User: Which surface of the gammaproteobacterial peptide methionine sulfoxide reductase MsrB does this minibinder cover?

Target: MSKEGWKGPLSAAAEAVTQQGATERPFTGEYLHEDRPGVYHCVVCGQALFMSETKFDAGCGWPSFFEAVSSGAVRYLKDTSHGMIRTEIRCGNCDAHLGHVFDDGPAPTGQRYCLNSVALSFEPLS

Starting binder: GPTKKDVLRVLYGGYSRKYVEQLKKFVRKMSKEEQRELLIEIFKDLGVDDPEEYVDVFEKYLEQ

Modelled complex:
């Protein structure tokens, strides 16, 4: 039995990422090159997390955003894997693992939210 | 296999760019075996299919 998400059962990859903390294989994510205006929702619970207007090309293997939709949309946890410190981000509503955030992002925020596409569900504006 | 560009894009995407530069200096102070073990774990954490291929390419980059 797979876990139920916002729009039906989660794929195996989405379940591995959101429930087990796995990282989506780089360069394979559905939303890596998504350019349409719209909203990215948590794949598990449907909470709005990121707007297309904050998406930018970080030149890396995962989609990147410089700002979440609100201060409560995501939750932040210290990750000390391999003796290095990263900040994990989770959905603020359902605690699904989303990815990590870094302080090497662009203006205006200086933040780079690095997300697994399978943790997101995109809703185009039109 | 991954290109040098792919390997660097994965590292810069999955970690702070500052840490990647410090990592290069840090691993050069380790034995070759210790260096390889750490790098394999890093690429496993980044979700790549074949961490050893990524490490092979990265190690050649360090030699430049």
């Amino acid at each position: 039995m797979s876990k139920e998400g916002w729009k039906g059962p989660l794929s195996a990859a989405a379940e591995a990422v959101t429930q087990q903390g796995a990282t989506e294989r780089p360069f394979t994510g559905e939303y890596l090159h998504e350019d349409r205006p719209g909203v990215y929702h948590c794949v598990v619970c449907g909470q709005a997390l990121f707007m297309s207007e904050t998406k930018f090309d970080a030149g890396c293997g995962w989609p990147s955003f410089f700002e979440a939709v609100s201060s409560g949309a995501v939750r932040y946890l210290k990750d000390t894997s391999h003796g290095m410190i990263r900040t994990e981000i989770r959905c603020g509503n359902c605690d699904a693992h989303l990815g990590h955030v870094f302080d090497d992002g662009p203006a205006p925020t200086g933040q780079r939210y690095c997300l697994n596409s399978v943790a997101l569900s995109f809703e185009p504006l039109s | 296999g991954p290109t040098k560009k792919d390997v660097l894009r994965v590292l810069y995407g999955g970690y702070s760019r500052k840490y990647v530069e410090q990592l290069k200096k840090f691993v050069r102070k380790m034995s070759k075996e210790e260096q390889r073990e750490l790098l394999i774990e890093i690429f496993k954490d980044l979700g790549v299919d074949d961490p050893e291929e990524y490490v092979d390419v990265f190690e050649k980059y360090l030699e430049q």

Advisor: It covers mostly loops, including target P26, F27, W62, H82 and M84, along with strand residues R86, F102 and R112. All structures and binding changes here are computed predictions, not observations. Each round alters the template, the best binder so far.

User: What does G13L do in helix 1?

Advisor: The backbone of binder G13 hydrogen-bonds to target R112. With leucine, the design ranks far worse. No reliable pose emerges, perhaps because a bulky side chain cannot fit where the backbone comes so close to the target.

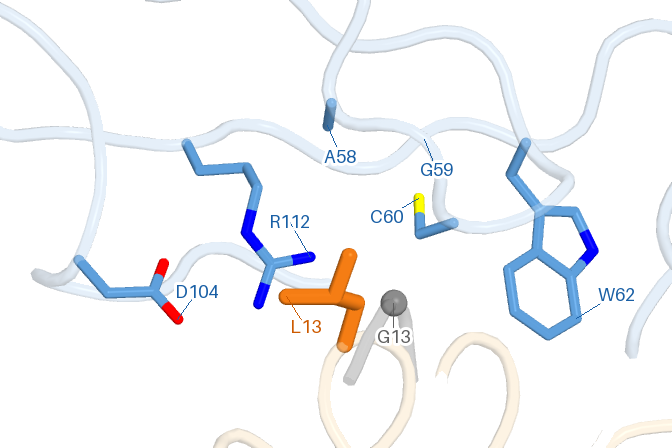
G13L, old residue in gray and new in orange, with target residues including W62 and R112 in blue. These views use one predicted model apiece and draw its polar contacts as dashes; some don't hold up in repeat predictions, and the text doesn't count them.

User: And Y12S, next door?

Advisor: Binder Y12 also bonds to target R112 through its backbone. The serine version is predicted to bind better and becomes the template. That bond is unchanged, so the contacts do not explain the gain.

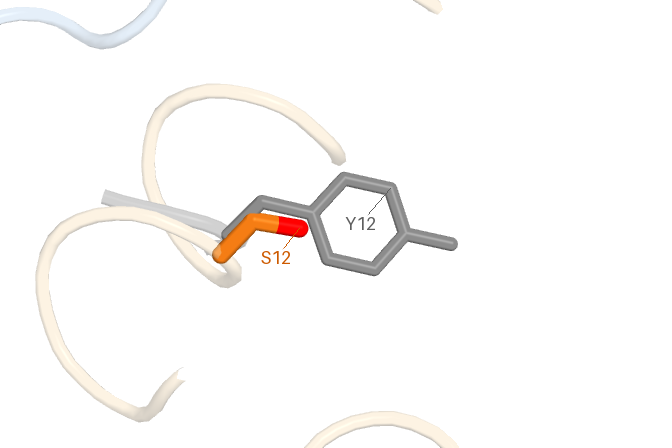
Y12S, with no target residue close enough to draw.

User: What about Y19Q in helix 2?

Advisor: In this template, Y19 only grazes target I85. The substitution ranks better and is kept. Glutamine hydrogen-bonds to the I85 backbone, probably turning a marginal contact into a specific one.

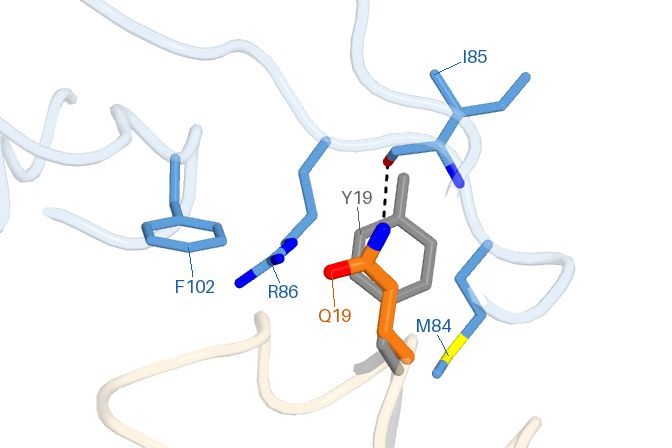
Y19Q beside target M84, I85, R86 and F102.

User: How do V10E and L23Y fare together?

Advisor: Binder V10, in helix 1, nestles against target P26, F27 and W62, while binder L23, in helix 2, brushes target M84. The pair ranks far worse. Y23 rests on target M84 and binder Q19 gains contacts, but E10 loses target W62, and binder R9 and Y15 lose hydrogen bonds. A charge in a hydrophobic patch is a plausible cause, though neither substitution is isolated.

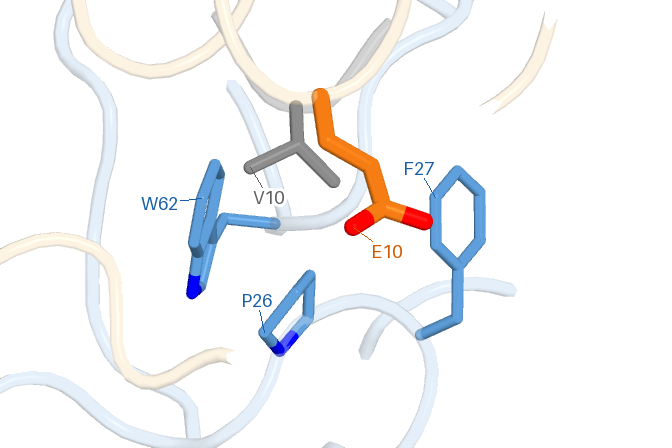
V10E beside target P26, F27 and W62.

User: What happens with I42A in helix 3?

Advisor: Binder I42 leans on target H82. The variant is predicted to bind far worse. Alanine keeps no lasting target contact, presumably being too short to reach the histidine ring.

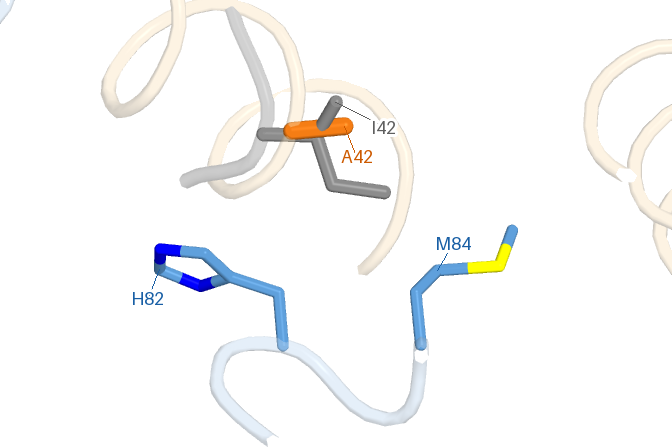
I42A near target H82 and M84.

User: And S12R?

Advisor: Binder S12 holds target R112 through a backbone hydrogen bond. Arginine ranks about the same, so serine stays. The bond persists and binder D6 gains contact with target F27, to no clear benefit.

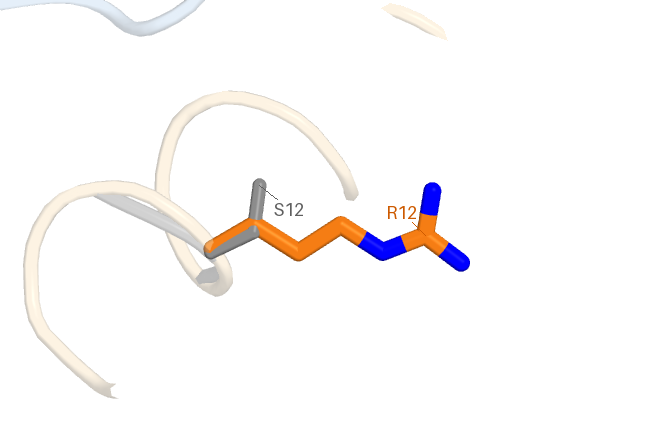
S12R, with no target residue within drawing range.

User: What does V10A do?

Advisor: The valine sits against target P26, F27 and W62. Alanine ranks far worse, and the binder cannot be placed with confidence. This suggests that those rings need valine's nonpolar bulk against them, which neither a small alanine nor a charged glutamate supplies.

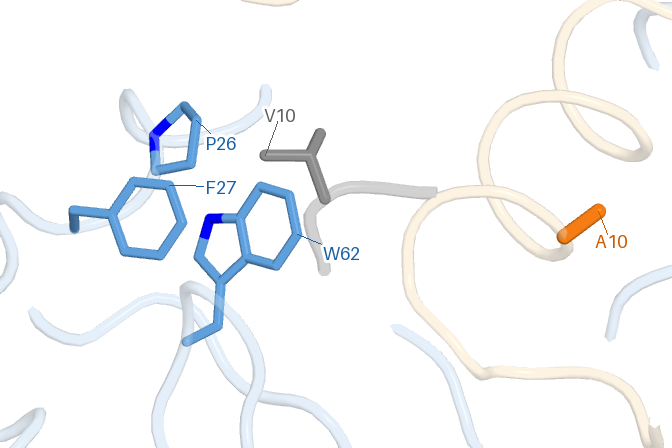
V10A laid onto the earlier design's pose, beside target P26, F27 and W62.

User: What comes of S12A?

Advisor: The serine's link to the target is its backbone bond to R112. Predicted binding is essentially unchanged, and the template keeps serine. Alanine makes the same bond, which fits a contact that needs no particular side chain.

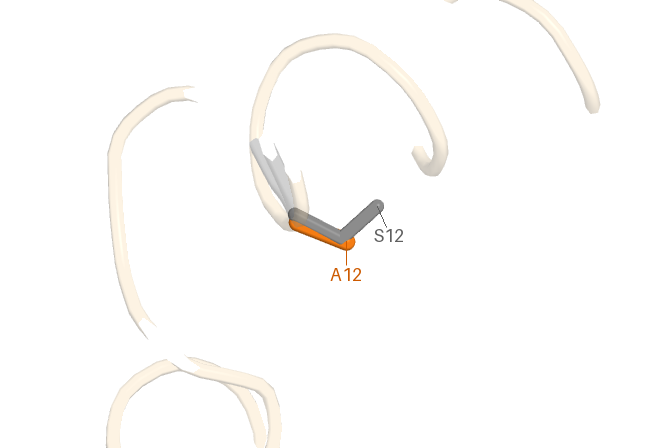
S12A, with no target residue near enough to show.

User: How about Y15R, in the loop after helix 1?

Advisor: Binder Y15 lies against target M84 and R86, and its backbone bonds to target R112. With arginine, the design is predicted to bind far worse and has no dependable pose. Losing the ring and bringing a positive charge near R86 could both contribute.

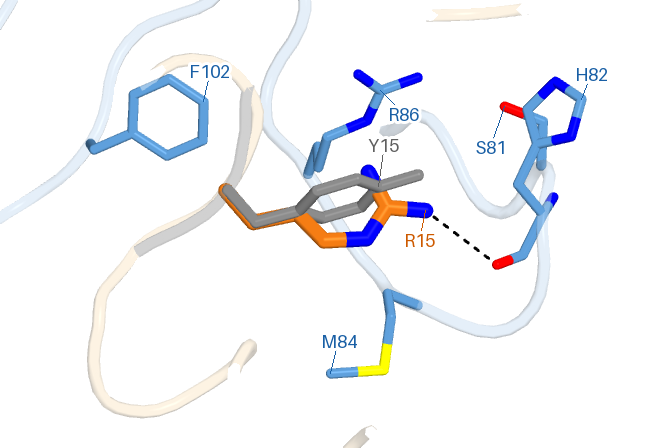
Y15R among target H82, M84, R86 and F102.

User: What about R9Q with Q19E?

Advisor: Binder R9, in helix 1, contacts target F27 and G59 and bonds to the G59 backbone, while binder Q19 bonds to the target I85 backbone. This round ranks far worse. Q9 preserves arginine's contacts, whereas E19 trades its bond for contact with target M84. Glutamate lacks glutamine's side-chain hydrogen-bond donor, which may matter, but both substitutions also make the binder more negative, and their effects cannot be separated.

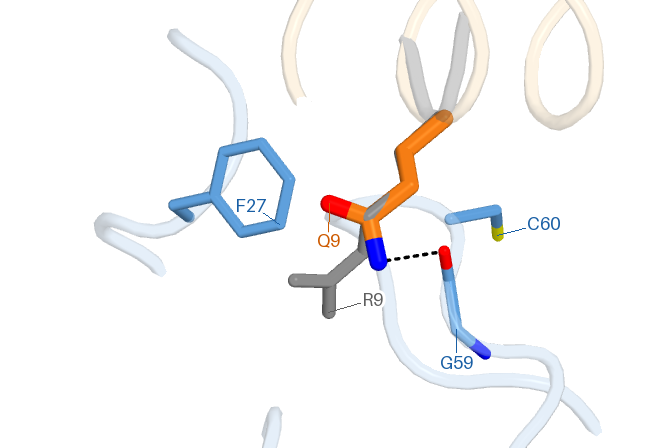
R9Q beside target F27, G59 and C60.

User: And G14M with E41Y?

Advisor: Binder G14 ends helix 1 with a backbone bond to target R86, and binder E41, in helix 3, skims target H82. Together the substitutions rank far worse, leaving the pose uncertain. Methionine may crowd the glycine's close approach, although the tyrosine could share the blame.

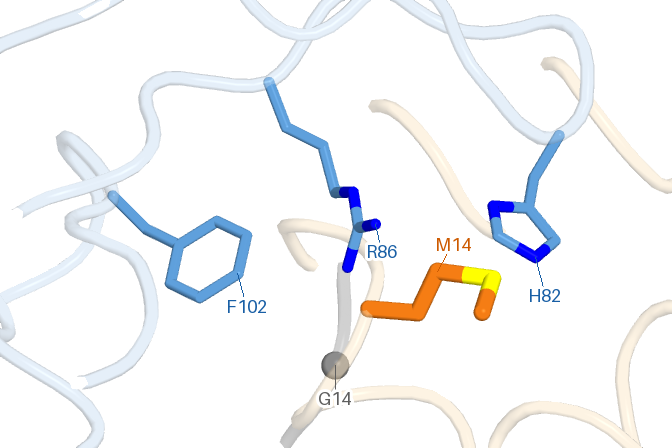
G14M beside target H82, R86 and F102.

User: How does V48H fare, in the loop after helix 3?

Advisor: Binder V48 rests on target P26. The histidine version is predicted to bind worse and is set aside. H48 still meets P26, but binder R9 loses its bond to the target G59 backbone. The larger, more polar ring may shift the binder enough to disturb a contact elsewhere.

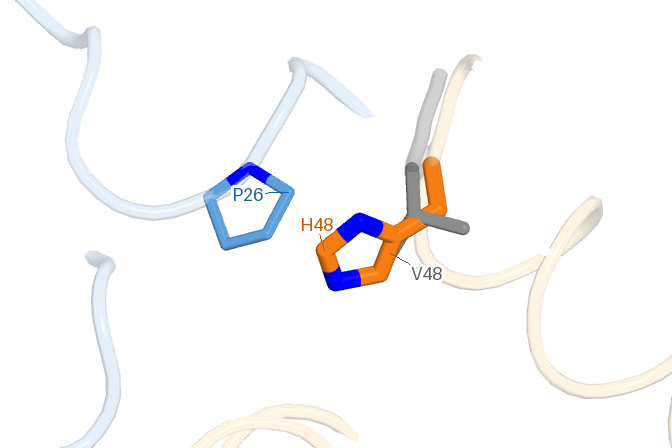
V48H next to target P26.

User: What does L46A do in helix 3?

Advisor: Binder L46 presses against target W62, the tryptophan that binder V10 also meets. Alanine ranks far worse. It makes only glancing contact with target T23, E24, P26 and W62, while binder Q19 picks up target M84. Trimming the leucine probably leaves a gap beside the tryptophan's broad ring.

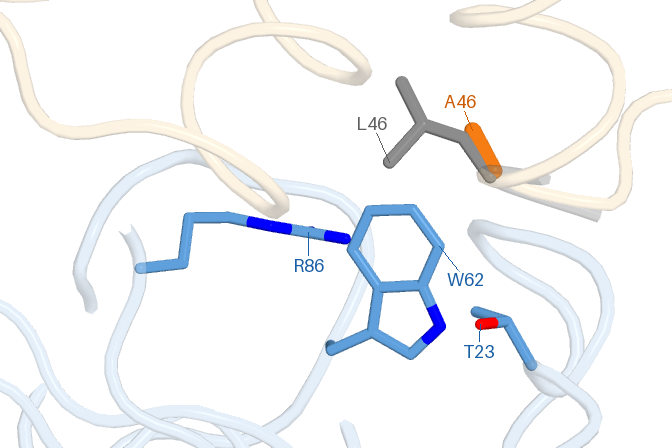
L46A near target T23, W62 and R86.

User: And G47I, just past that helix?

Advisor: Binder G47 is a loop residue in faint contact with target T23, R25 and P26. With isoleucine, the design is predicted to bind far worse, and no trustworthy placement is found. Glycine can adopt backbone angles that a branched residue resists, so the turn may be strained, or the side chain may simply lack room.

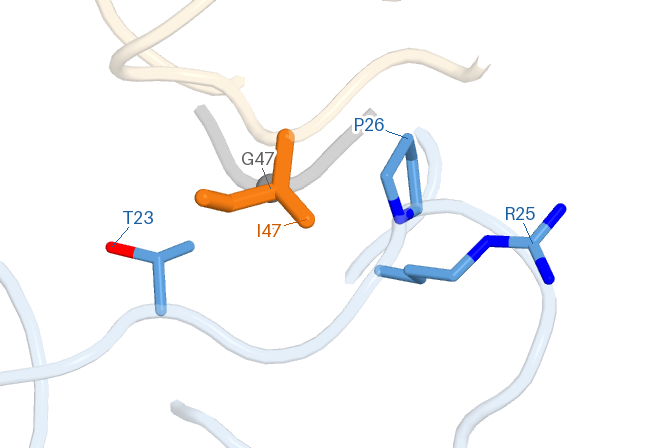
G47I beside target T23, R25 and P26.

User: What happens when R9N and E41P come together?

Advisor: Binder R9 lies along target F27 and G59 and bonds to the G59 backbone, while binder E41 hardly reaches target H82. The combination ranks far worse, with no settled pose. Asparagine may be too short to make the contacts that arginine and glutamine manage, and proline may distort helix 3. Either could account for the result.

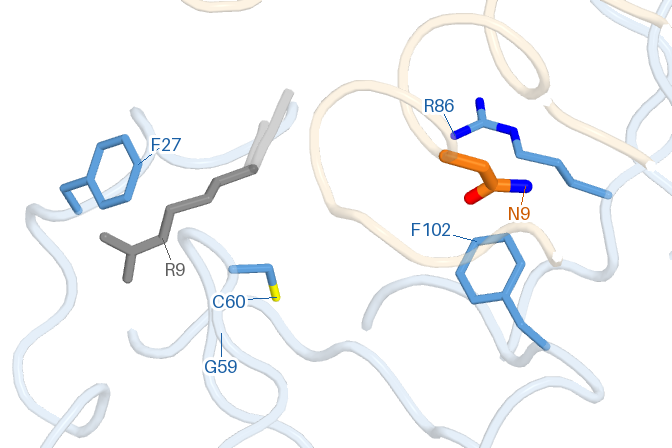
R9N laid onto the earlier design's pose, with target F27, G59, C60, R86 and F102.

User: What about L46V?

Advisor: The template's leucine sits against target W62. Valine is predicted to bind far worse. Like alanine, it only brushes target T23, E24, P26 and W62. Being nonpolar is apparently not enough here, since both shorter residues give up leucine's reach.

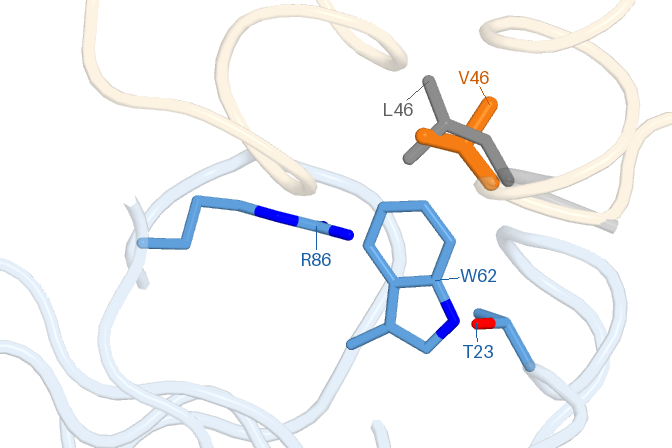
L46V near target T23, W62 and R86.

User: How do S16T and F26M do as a pair?

Advisor: Binder S16, in the loop after helix 1, lightly touches target F102, D104 and R112, and binder F26, in helix 2, has no consistent target contact. The pair ranks better, and both substitutions enter the template. T16 settles against target F102 and D104, while binder M26 grazes target H82. Threonine's extra methyl group plausibly tightens the fit, but the methionine may contribute too, as neither is tried alone.

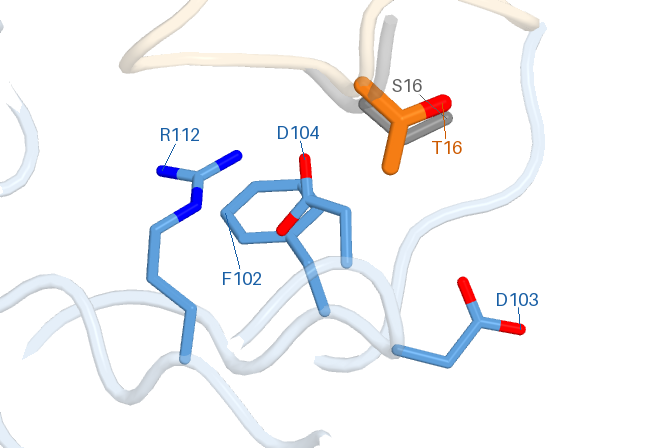
S16T beside target F102, D103, D104 and R112.

User: And S12Y, which restores the starting residue?

Advisor: Binder S12 still bonds to target R112 through its backbone. Tyrosine ranks about level with it, so serine remains. The bond survives, though binder L38 loses contact with target H82. Serine's earlier advantage does not reappear, so it may depend on the rest of the sequence; the contacts do not say why.

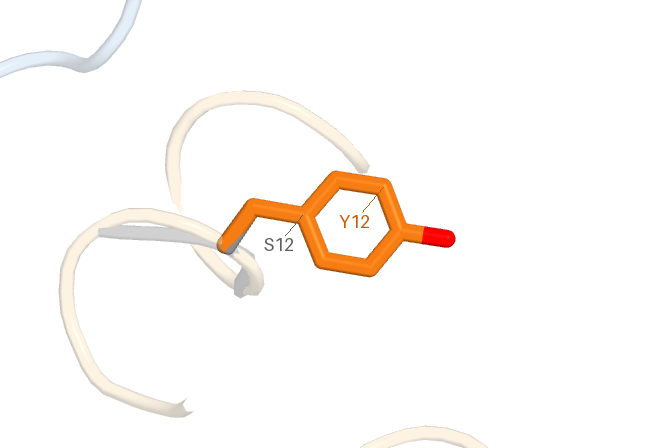
S12Y, with no target residue close enough to appear.

User: Which design comes out best overall?

Advisor: It is the template carrying Y12S, S16T, Y19Q and F26M, which is predicted to bind far better than the starting binder and has a confidently modelled interface.

Final binder: GPTKKDVLRVLSGGYTRKQVEQLKKMVRKMSKEEQRELLIEIFKDLGVDDPEEYVDVFEKYLEQ

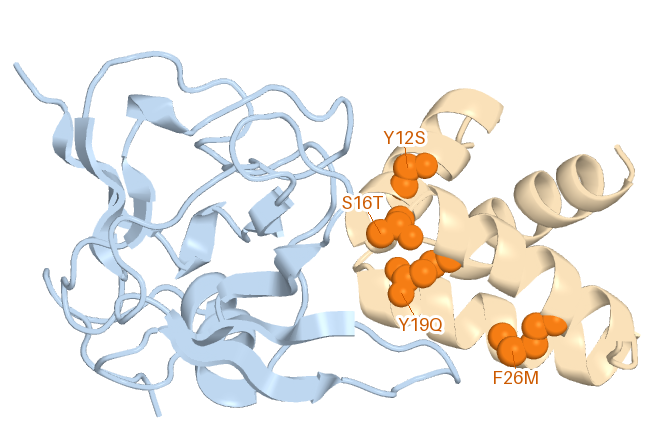
The whole final complex, with the target in pale blue, the binder in pale orange and the side chains that differ from the start as orange spheres.

User: What does this target want from a binder?

Advisor: The predictions favor nonpolar side chains of a fitting size around target P26, F27 and W62: valine at binder positions 10 and 48, and leucine at 46. They also favor binder I42 against target H82 and the ring of binder Y15 against target M84 and R86. Shrinking binder position 10, 42 or 46, or putting arginine at 15, carries a large predicted cost.

Backbone bonds tie binder positions 12 to 15 to target R112 and R86. Position 12 accepts varied side chains, whereas the predictions favor glycine over bulky residues at binder 13 and 47, and possibly at 14, which changes only in a pair.

Among polar residues, they favor binder Q19, which bonds to the target I85 backbone, and binder T16 against target F102 and D104, in company with binder M26. The best design also keeps binder R9 bonded to target G59, and salt bridges from binder D45 to target R86 and from binder D49 to target R25, though no round isolates their worth.